# DUF4176 domain-containing protein (*Listeria grayi*): minibinder notes

Target, DUF4176 domain-containing protein: MLTKDALPIGSIVYLKKSLKKIMITGRLIIDSEKEEQVVFDYSGCEYPKGVVDETILAFNQEDITDVRYRGYSDDDEEELIKRMMEWQEEELGLKQQEEASELEL

Starting binder, a 63-residue minibinder: QYSVDGYTIYAIRLGNIYNFIFEKNDTGMPIDVLITQDKDEKDSFEEILKKAIEIFKRNVLKQ

This is the structural model for those sequences.
């Protein structure tokens, strides 16, 4: 889940199981190529190549092993993260309601 | 141009990758759906858009 410390677009990270630098390109993404079609925290591409067909990745905070560079952040970024966190709280509420309904069967 | 249940949909194509941006109307918050199309696939934009909408409905709207 994204928190107030969410990485801005342009941040550069290393992921588990990879030796490549990844640049954050977005937040809240579904990757249709993954078996799990869920909303991931981040999308990213290979640094410094940029967005090419084979390098758009979807991953979560837990997959990040190192933050090499934290991207630019201002009031616009902070407001957007606030809205994303609010959406995540609503999503958790809906998911918990669905799980309770399923357990009644 | 396109919309679903309180979201406006924008599309960007980058080679064989489509990035569908579902922007929430009241907040402007985006949620993206990435669809990678094989070089040999011949699906129309409308077919790919329909797929993106179904993925969004199932995973975000829980429909």
């Amino acid at each position: 889940m994204l928190t107030k410390d969410a990485l801005p677009i342009g941040s550069i990270v290393y992921l588990k199981k990879s030796l490549k630098k990844i640049m954050i390109t977005g937040r809240l993404i579904i990757d249709s190529e993954k078996e799990e079609q869920v909303v991931f925290d981040y999308s990213g591409c290979e640094y410094p190549k940029g967005v090419v067909d084979e390098t758009i990745l979807a991953f979560n905070q837990e997959d990040i092993t190192d933050v090499r560079y934290r991207g630019y952040s201002d009031d616009d970024e902070e407001e957007l993260i606030k809205r994303m966190m609010e959406w995540q709280e609503e999503e958790l509420g809906l998911k918990q309601q669905e799980e309770a309904s399923e357990l009644e069967l | 141009q396109y919309s679903v249940d309180g979201y406006t949909i924008y599309a960007i194509r980058l080679g064989n990758i489509y990035n569908f941006i579902f922007e929430k109307n009241d907040t402007g918050m985006p949620i993206d759906v990435l669809i990678t199309q094989d070089k040999d696939e011949k699906d129309s934009f409308e077919e790919i858009l329909k797929k993106a909408i179904e993925i969004f409905k199932r995973n975000v709207l829980k429909q």

All structures and all changes in binding described here are computer predictions; none has been measured.

## Strand 4 and the helix facing W87

Candidate 1 combines two substitutions, M to S at position 29 and V to E at position 60. In the starting design, binder M29 on strand 4 packs against target R83, M84 and W87, while V60 on the helix also rests on W87. The predicted affinity class for the pair is compromised, by a wide margin. The model no longer places the binder with confidence, so there are no new contacts to read. A likely reason is polarity: serine and a charged glutamate replace two apolar side chains beside a large aromatic one. The starting design stays the best so far.

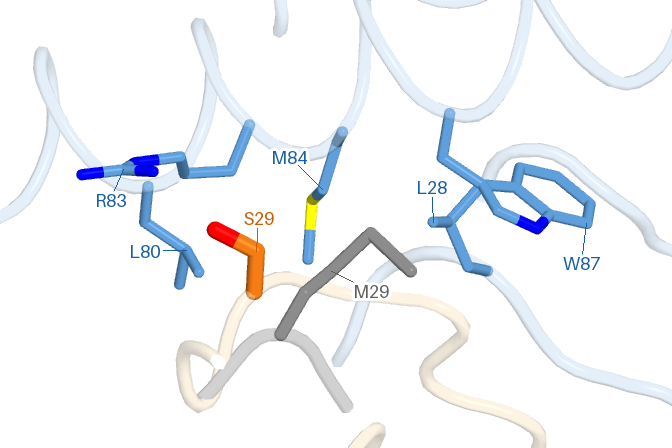
Close-up of M29S laid onto the earlier design's pose, with the old side chain in gray, the new one in orange and target residues L28, L80, R83, M84 and W87 in blue. Only one of the repeated predictions is pictured each time, with dashes for its possible hydrogen bonds; the text follows the consensus of the predictions, so the two can differ.

Candidate 2 carries N to Q at position 19 and D to N at position 32. N19, on strand 3, has no steady contact with the target. D32, on strand 4, pairs backbone to backbone with target L28 and I30 and packs on I29. Modeling suggests that the binder loses much of its affinity for the target. Yet N32 keeps those contacts and its side chain adds a hydrogen bond to the backbone of R27. Elsewhere, P30 loses M84 and I55 loses I30. The contacts at position 32 don't explain the drop; the loss of a negative charge there may matter. The starting design is kept.

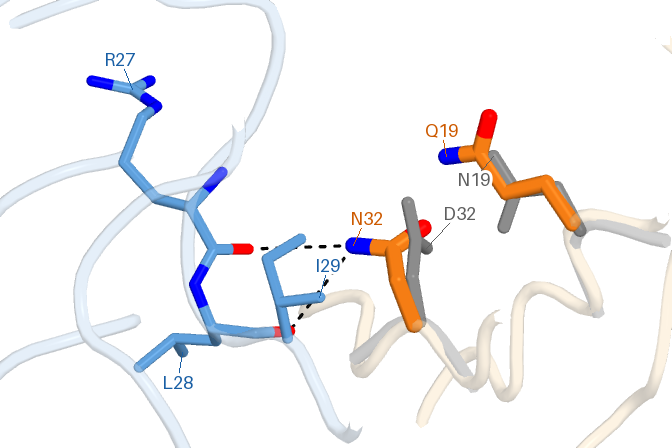
Close-up of D32N and N19Q with target residues R27, L28 and I29.

Candidate 3 makes three changes to the binder: N to Q at position 16, M to L at position 29 and R to S at position 58. N16 sits in a loop without steady contact, M29 packs as before, and R58 on the helix only grazes target Q37. The predicted outcome for binding is a decline. L29 keeps all of M29's partners and adds L28, and the backbone of Q16 gains a hydrogen bond to E54, but P30 loses M84 and S58 touches nothing steadily. The contacts don't single out a cause. The best design so far is unchanged.

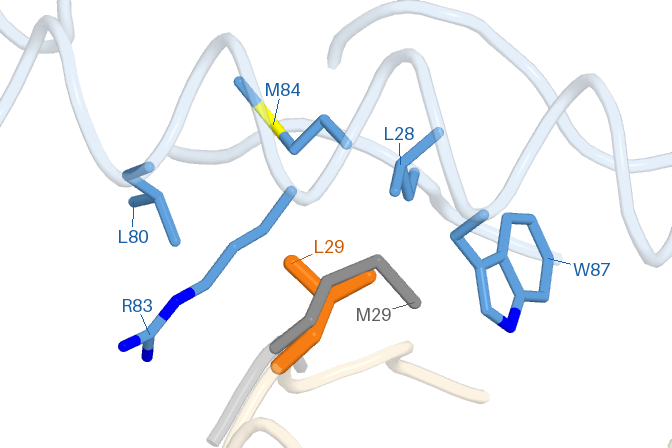
Close-up of M29L with target residues L28, L80, R83, M84 and W87.

## The position 16–17 turn and the middle of strand 4

Candidate 4 has N to D at position 16, I to V at position 17 and D to E at position 32. I17, at the start of strand 3, packs on target I56; D32 holds its backbone pairing and its contact with I29. Set against the best design so far, the variant is predicted to bind far less well. No reliable placement comes out of the model. Two of the substitutions are conservative and the third adds a negative charge in a loop, so the cause stays open. The starting design remains in place.

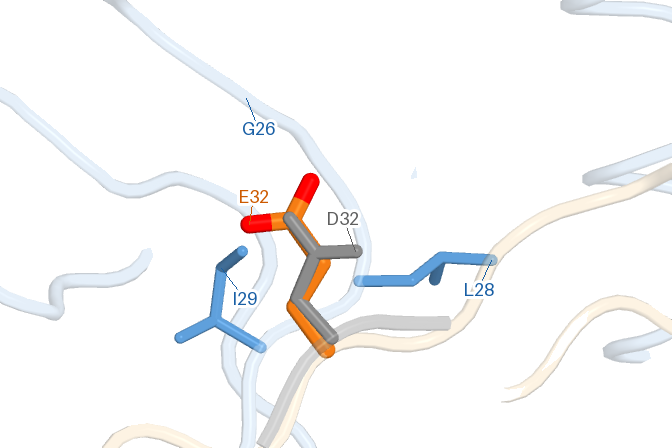
Close-up of D32E with target residues G26, L28 and I29.

Candidate 5 brings together P to I at position 30, D to F at position 32 and N to Y at position 59. P30 packs on target M84, D32 keeps its strand contacts, and N59 on the helix rests on Q37. With these substitutions, the binder is predicted to bind the target much less tightly. The binding pose is uncertain, so the new contacts can't be trusted. Swapping a charged aspartate for a bulky apolar phenylalanine is one plausible cause, though the other two changes may contribute. The starting design carries on.

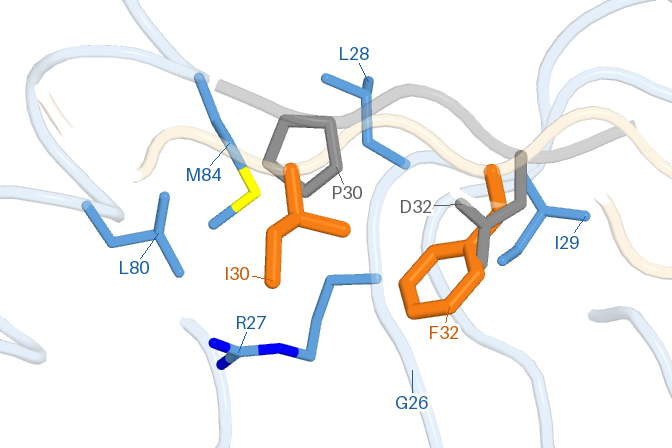
Close-up of D32F and P30I with target residues G26, R27, L28, I29, L80 and M84.

What is modeled in candidate 6 is D to V at position 32 with L to Y at position 34. L34, also on strand 4, packs on target I29 and I56, and its backbone bonds to I30 and S32. The pair appears to impair predicted binding severely. V32 keeps the backbone pairing but loses I29. Y34 keeps its old contacts and adds packing and a hydrogen bond at S43, so a richer contact set at 34 does not rescue the design. Losing the acidic side chain at 32 may again be costly. The best design so far still stands.

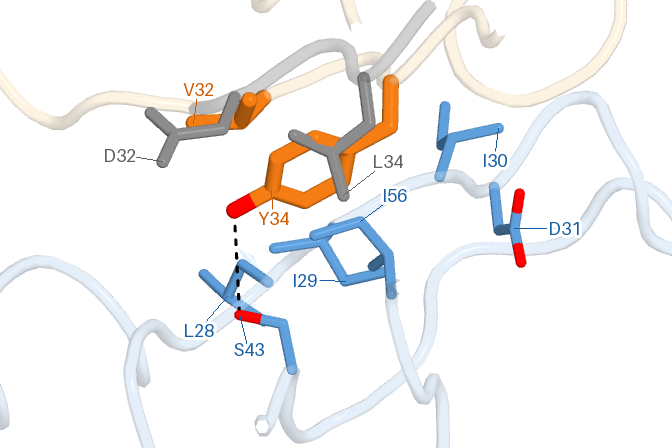
Close-up of L34Y and D32V with target residues L28, I29, I30, D31, S43 and I56.

## Position 17 and the C-terminal tail

Candidate 7 joins I to L at position 17 with K to Q at position 62. I17 packs on target I56, and K62, in the tail after the helix, forms a salt bridge with E91. The predicted affinity class is essentially unaltered. L17 holds I56 and adds E54, while Q62 gives up the salt bridge and comes only loosely near K95. The extra packing may offset the lost charge pair. With no gain, the starting design is retained.

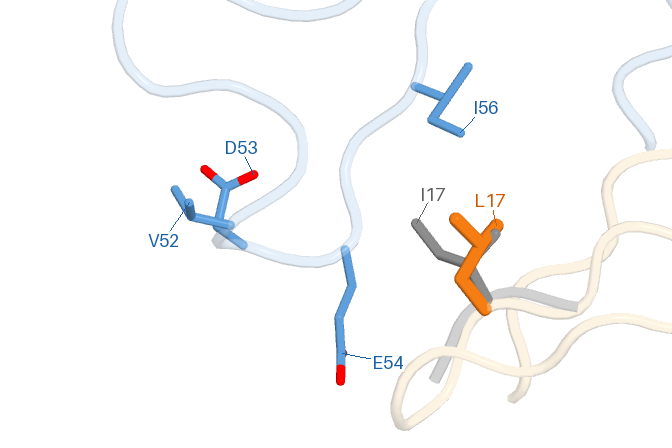
Close-up of I17L with target residues V52, D53, E54 and I56.

Candidate 8 pairs I to V at position 17 with K to A at position 62, at the same contacts with I56 and E91. Modeling suggests a large loss of affinity for the target. The modeled complex is too uncertain to give contacts. Alanine can't form the salt bridge, but neither could Q62, so that loss alone is not a sufficient explanation. The starting design holds.

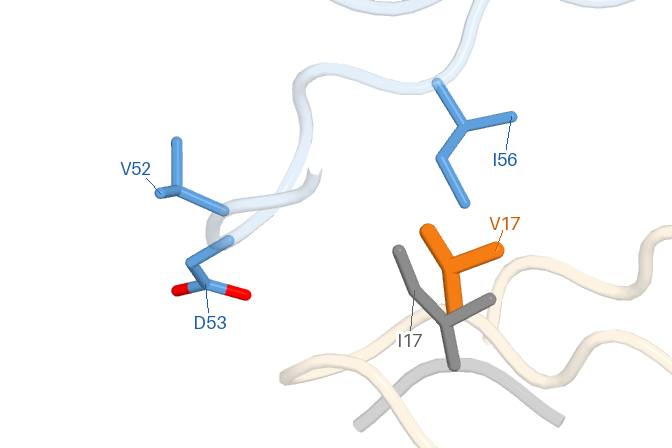
Close-up of I17V with target residues V52, D53 and I56.

## The apolar row: positions 14, 33 and 34

Candidate 9 makes three changes to the binder: L to A at position 14, V to L at position 33 and L to I at position 34. L14 on strand 2 packs on target V51, V33 on I30, and L34 on I29 and I56. The predicted outcome is a steep decline, without a dependable pose. Alanine's small side chain probably gives up apolar contact at position 14, but the three effects are not separated. The best design so far does not change.

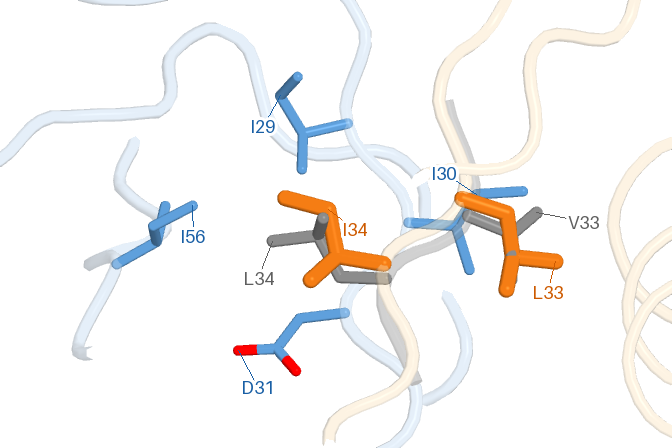
Close-up of L34I and V33L with target residues I29, I30, D31 and I56.

## Tail, helix and the far end of strand 4

Candidate 10 returns to I to V at position 17, now with K to S at position 62. The old residues touch I56 and E91. Against the best design so far, its predicted binding is far inferior. Again the model settles on no trustworthy arrangement. Serine is too short and uncharged to replace lysine's salt bridge, but the contacts can't show which substitution does the damage. The starting design is kept.

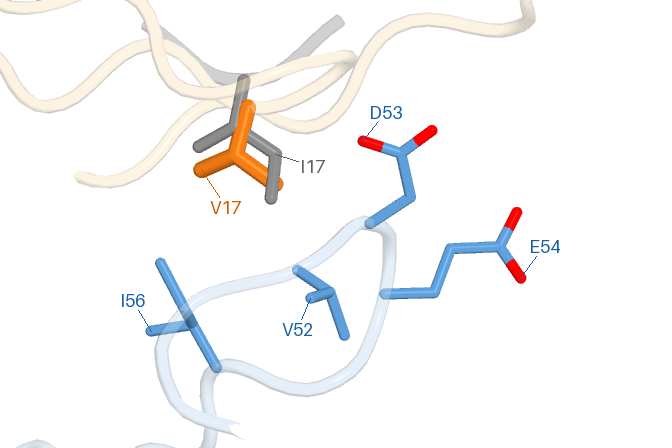
Close-up of I17V with target residues V52, D53, E54 and I56.

Candidate 11 has V to L at position 60 and K to I at position 62. V60 packs on target W87; K62 pairs with E91. With both, the binder is predicted to bind less tightly. L60 still covers W87, but I62 has no steady partner. The lost charge pair may contribute, although Q62 did no net harm alongside L17. The starting design goes forward.

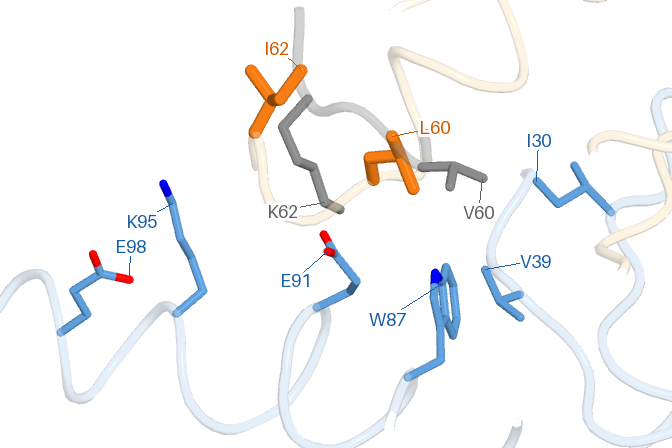
Close-up of V60L and K62I with target residues I30, V39, W87, E91, K95 and E98.

What is modeled in candidate 12 is I to V at position 17 with T to R at position 36. I17 packs on I56, and T36, late in strand 4, packs on target E33. The pair appears to enhance predicted binding. R36 forms salt bridges with D31 and E33, and its side chain also bonds to the backbone of I56; V17 now packs on E54 instead of I56. Arginine's positive charge suits this acidic patch, though the two substitutions are not tested apart. This candidate becomes the best design so far.

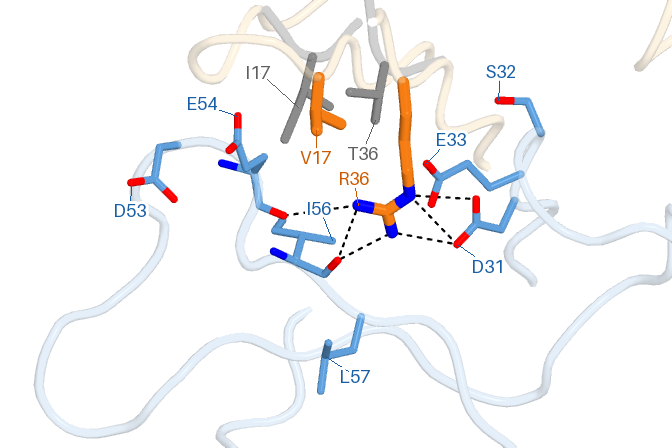
Close-up of T36R and I17V with target residues D31, S32, E33, D53, E54, I56 and L57.

## Strand 4 beside its neighbors

Candidate 13, built on that design, has L to S at position 14, M to Q at position 29 and L to I at position 34. L14 now packs on V51, D53 and I56; M29 on L80, R83, M84 and W87; L34 on I29, D31 and I56. The predicted affinity class is badly compromised, and the pose is unreliable. Putting polar side chains in two apolar contact sites is a likely reason. The candidate with R36 stays the best.

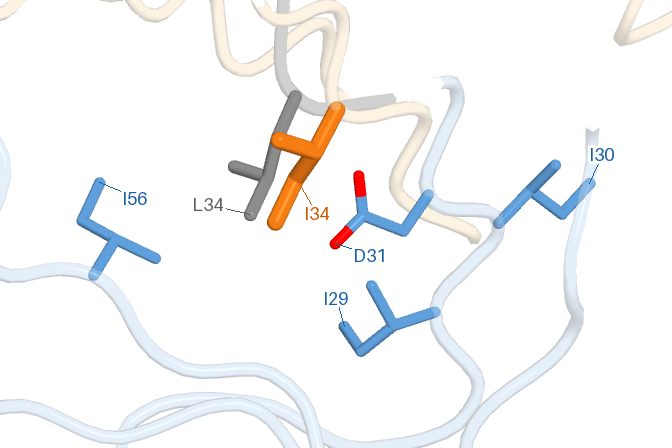
Close-up of L34I with target residues I29, I30, D31 and I56.

Candidate 14 tries D to E at position 32 with L to I at position 34. D32 packs on I29 and L34 on I29, D31 and I56, both with backbone pairing. Modeling suggests that the binder loses affinity. E32 keeps every contact, while I34 drops D31. Farther away, the K62 salt bridge with E91 and M29's contact with R83 disappear, which may account for part of the loss. The best design so far is unchanged.

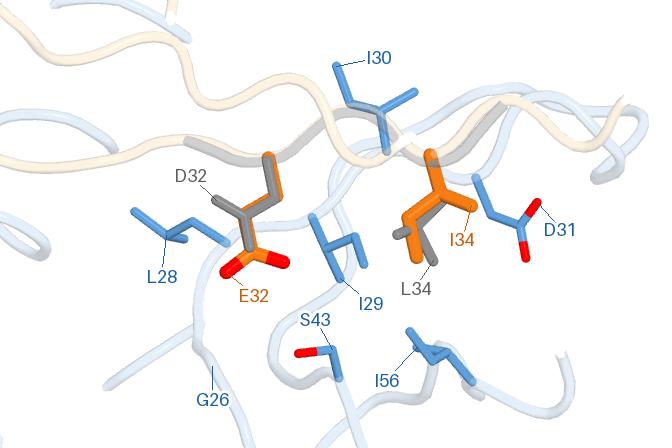
Close-up of L34I and D32E with target residues G26, L28, I29, I30, D31, S43 and I56.

Candidate 15 makes three changes to the binder: P to Y at position 30, L to V at position 34 and K to H at position 62. P30 packs on L80 and M84, L34 on I29, D31 and I56, and K62 pairs with E91. The predicted outcome is no real change. Y30 keeps both partners, V34 keeps only I29 along with its backbone bonds, and H62 packs on E91 and hydrogen-bonds to it. That retained polar contact may help to balance the smaller valine. The existing best is carried forward.

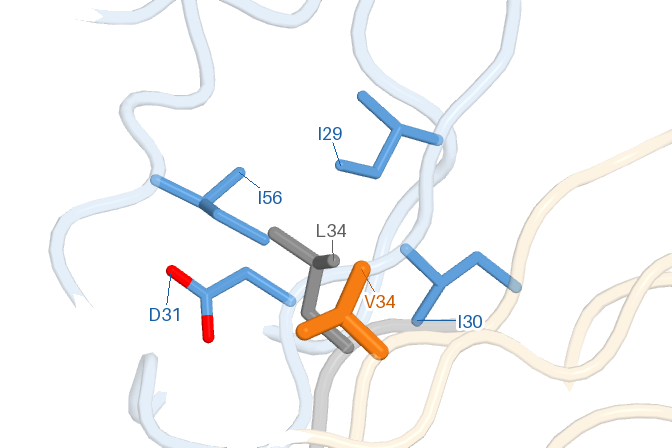
Close-up of L34V with target residues I29, I30, D31 and I56.

Candidate 16 combines Y to W at position 7, D to E at position 32 and I to V at position 35. Y7 on strand 2 has no steady contact, D32 packs on I29, and I35 just brushes S32. Set against the best design so far, its predicted binding is superior. E32 keeps the strand contacts and gains a hydrogen bond to S43; W7 and V35 add nothing steady, and I55 now packs on S32. Glutamate keeps the negative charge on a longer side chain, which may help, but the gain belongs to the trio. This candidate replaces the previous best.

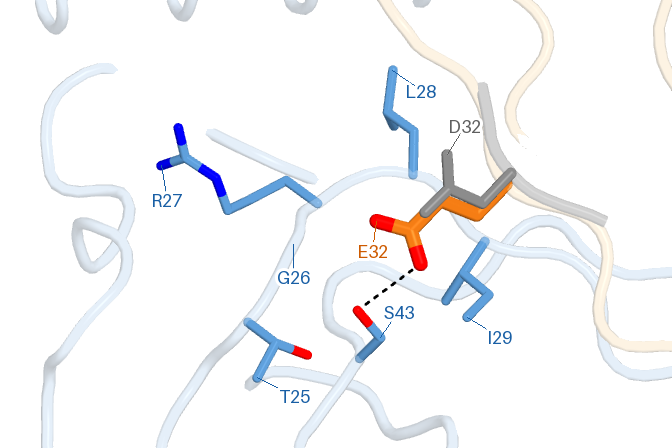
Close-up of D32E with target residues T25, G26, R27, L28, I29 and S43.

## The final design

The last candidate is the overall best, with a confidently modeled interface and predicted binding far better than the start. It carries Y7W, I17V, D32E, I35V and T36R.

Final binder: QYSVDGWTIYAIRLGNVYNFIFEKNDTGMPIEVLVRQDKDEKDSFEEILKKAIEIFKRNVLKQ

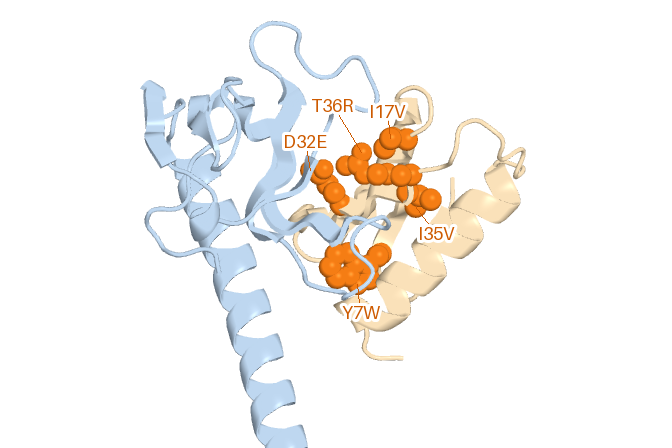
The whole final complex, with the target in pale blue, the binder in pale orange and the side chains that differ from the start as orange spheres.

## What this target wants from a binder

The predictions favor a binder whose strand 4 pairs with the target strand at L28 to S32. At position 32, keep an acidic side chain: N, V and F all appear in much weaker candidates, while E appears in both losing and winning sets. At position 36, arginine is favored opposite D31 and E33, though it was only introduced together with V17.

Apolar side chains suit positions 14, 29 and 60, facing V51, the R83–W87 helix and W87 respectively. Avoid small or polar replacements there; even leucine at 29 or 60 came with a decline, in mixed sets. At position 34, leucine is the safest choice: valine held level in one set, while isoleucine and tyrosine appear only in weaker ones.

A lysine at 62 can pair with E91, but Q and H were tolerated in some combinations, so it is helpful rather than proven essential. Position 17 depends on context: valine appears in failed sets and in the final design. Where substitutions came together, these remain leads to test one at a time.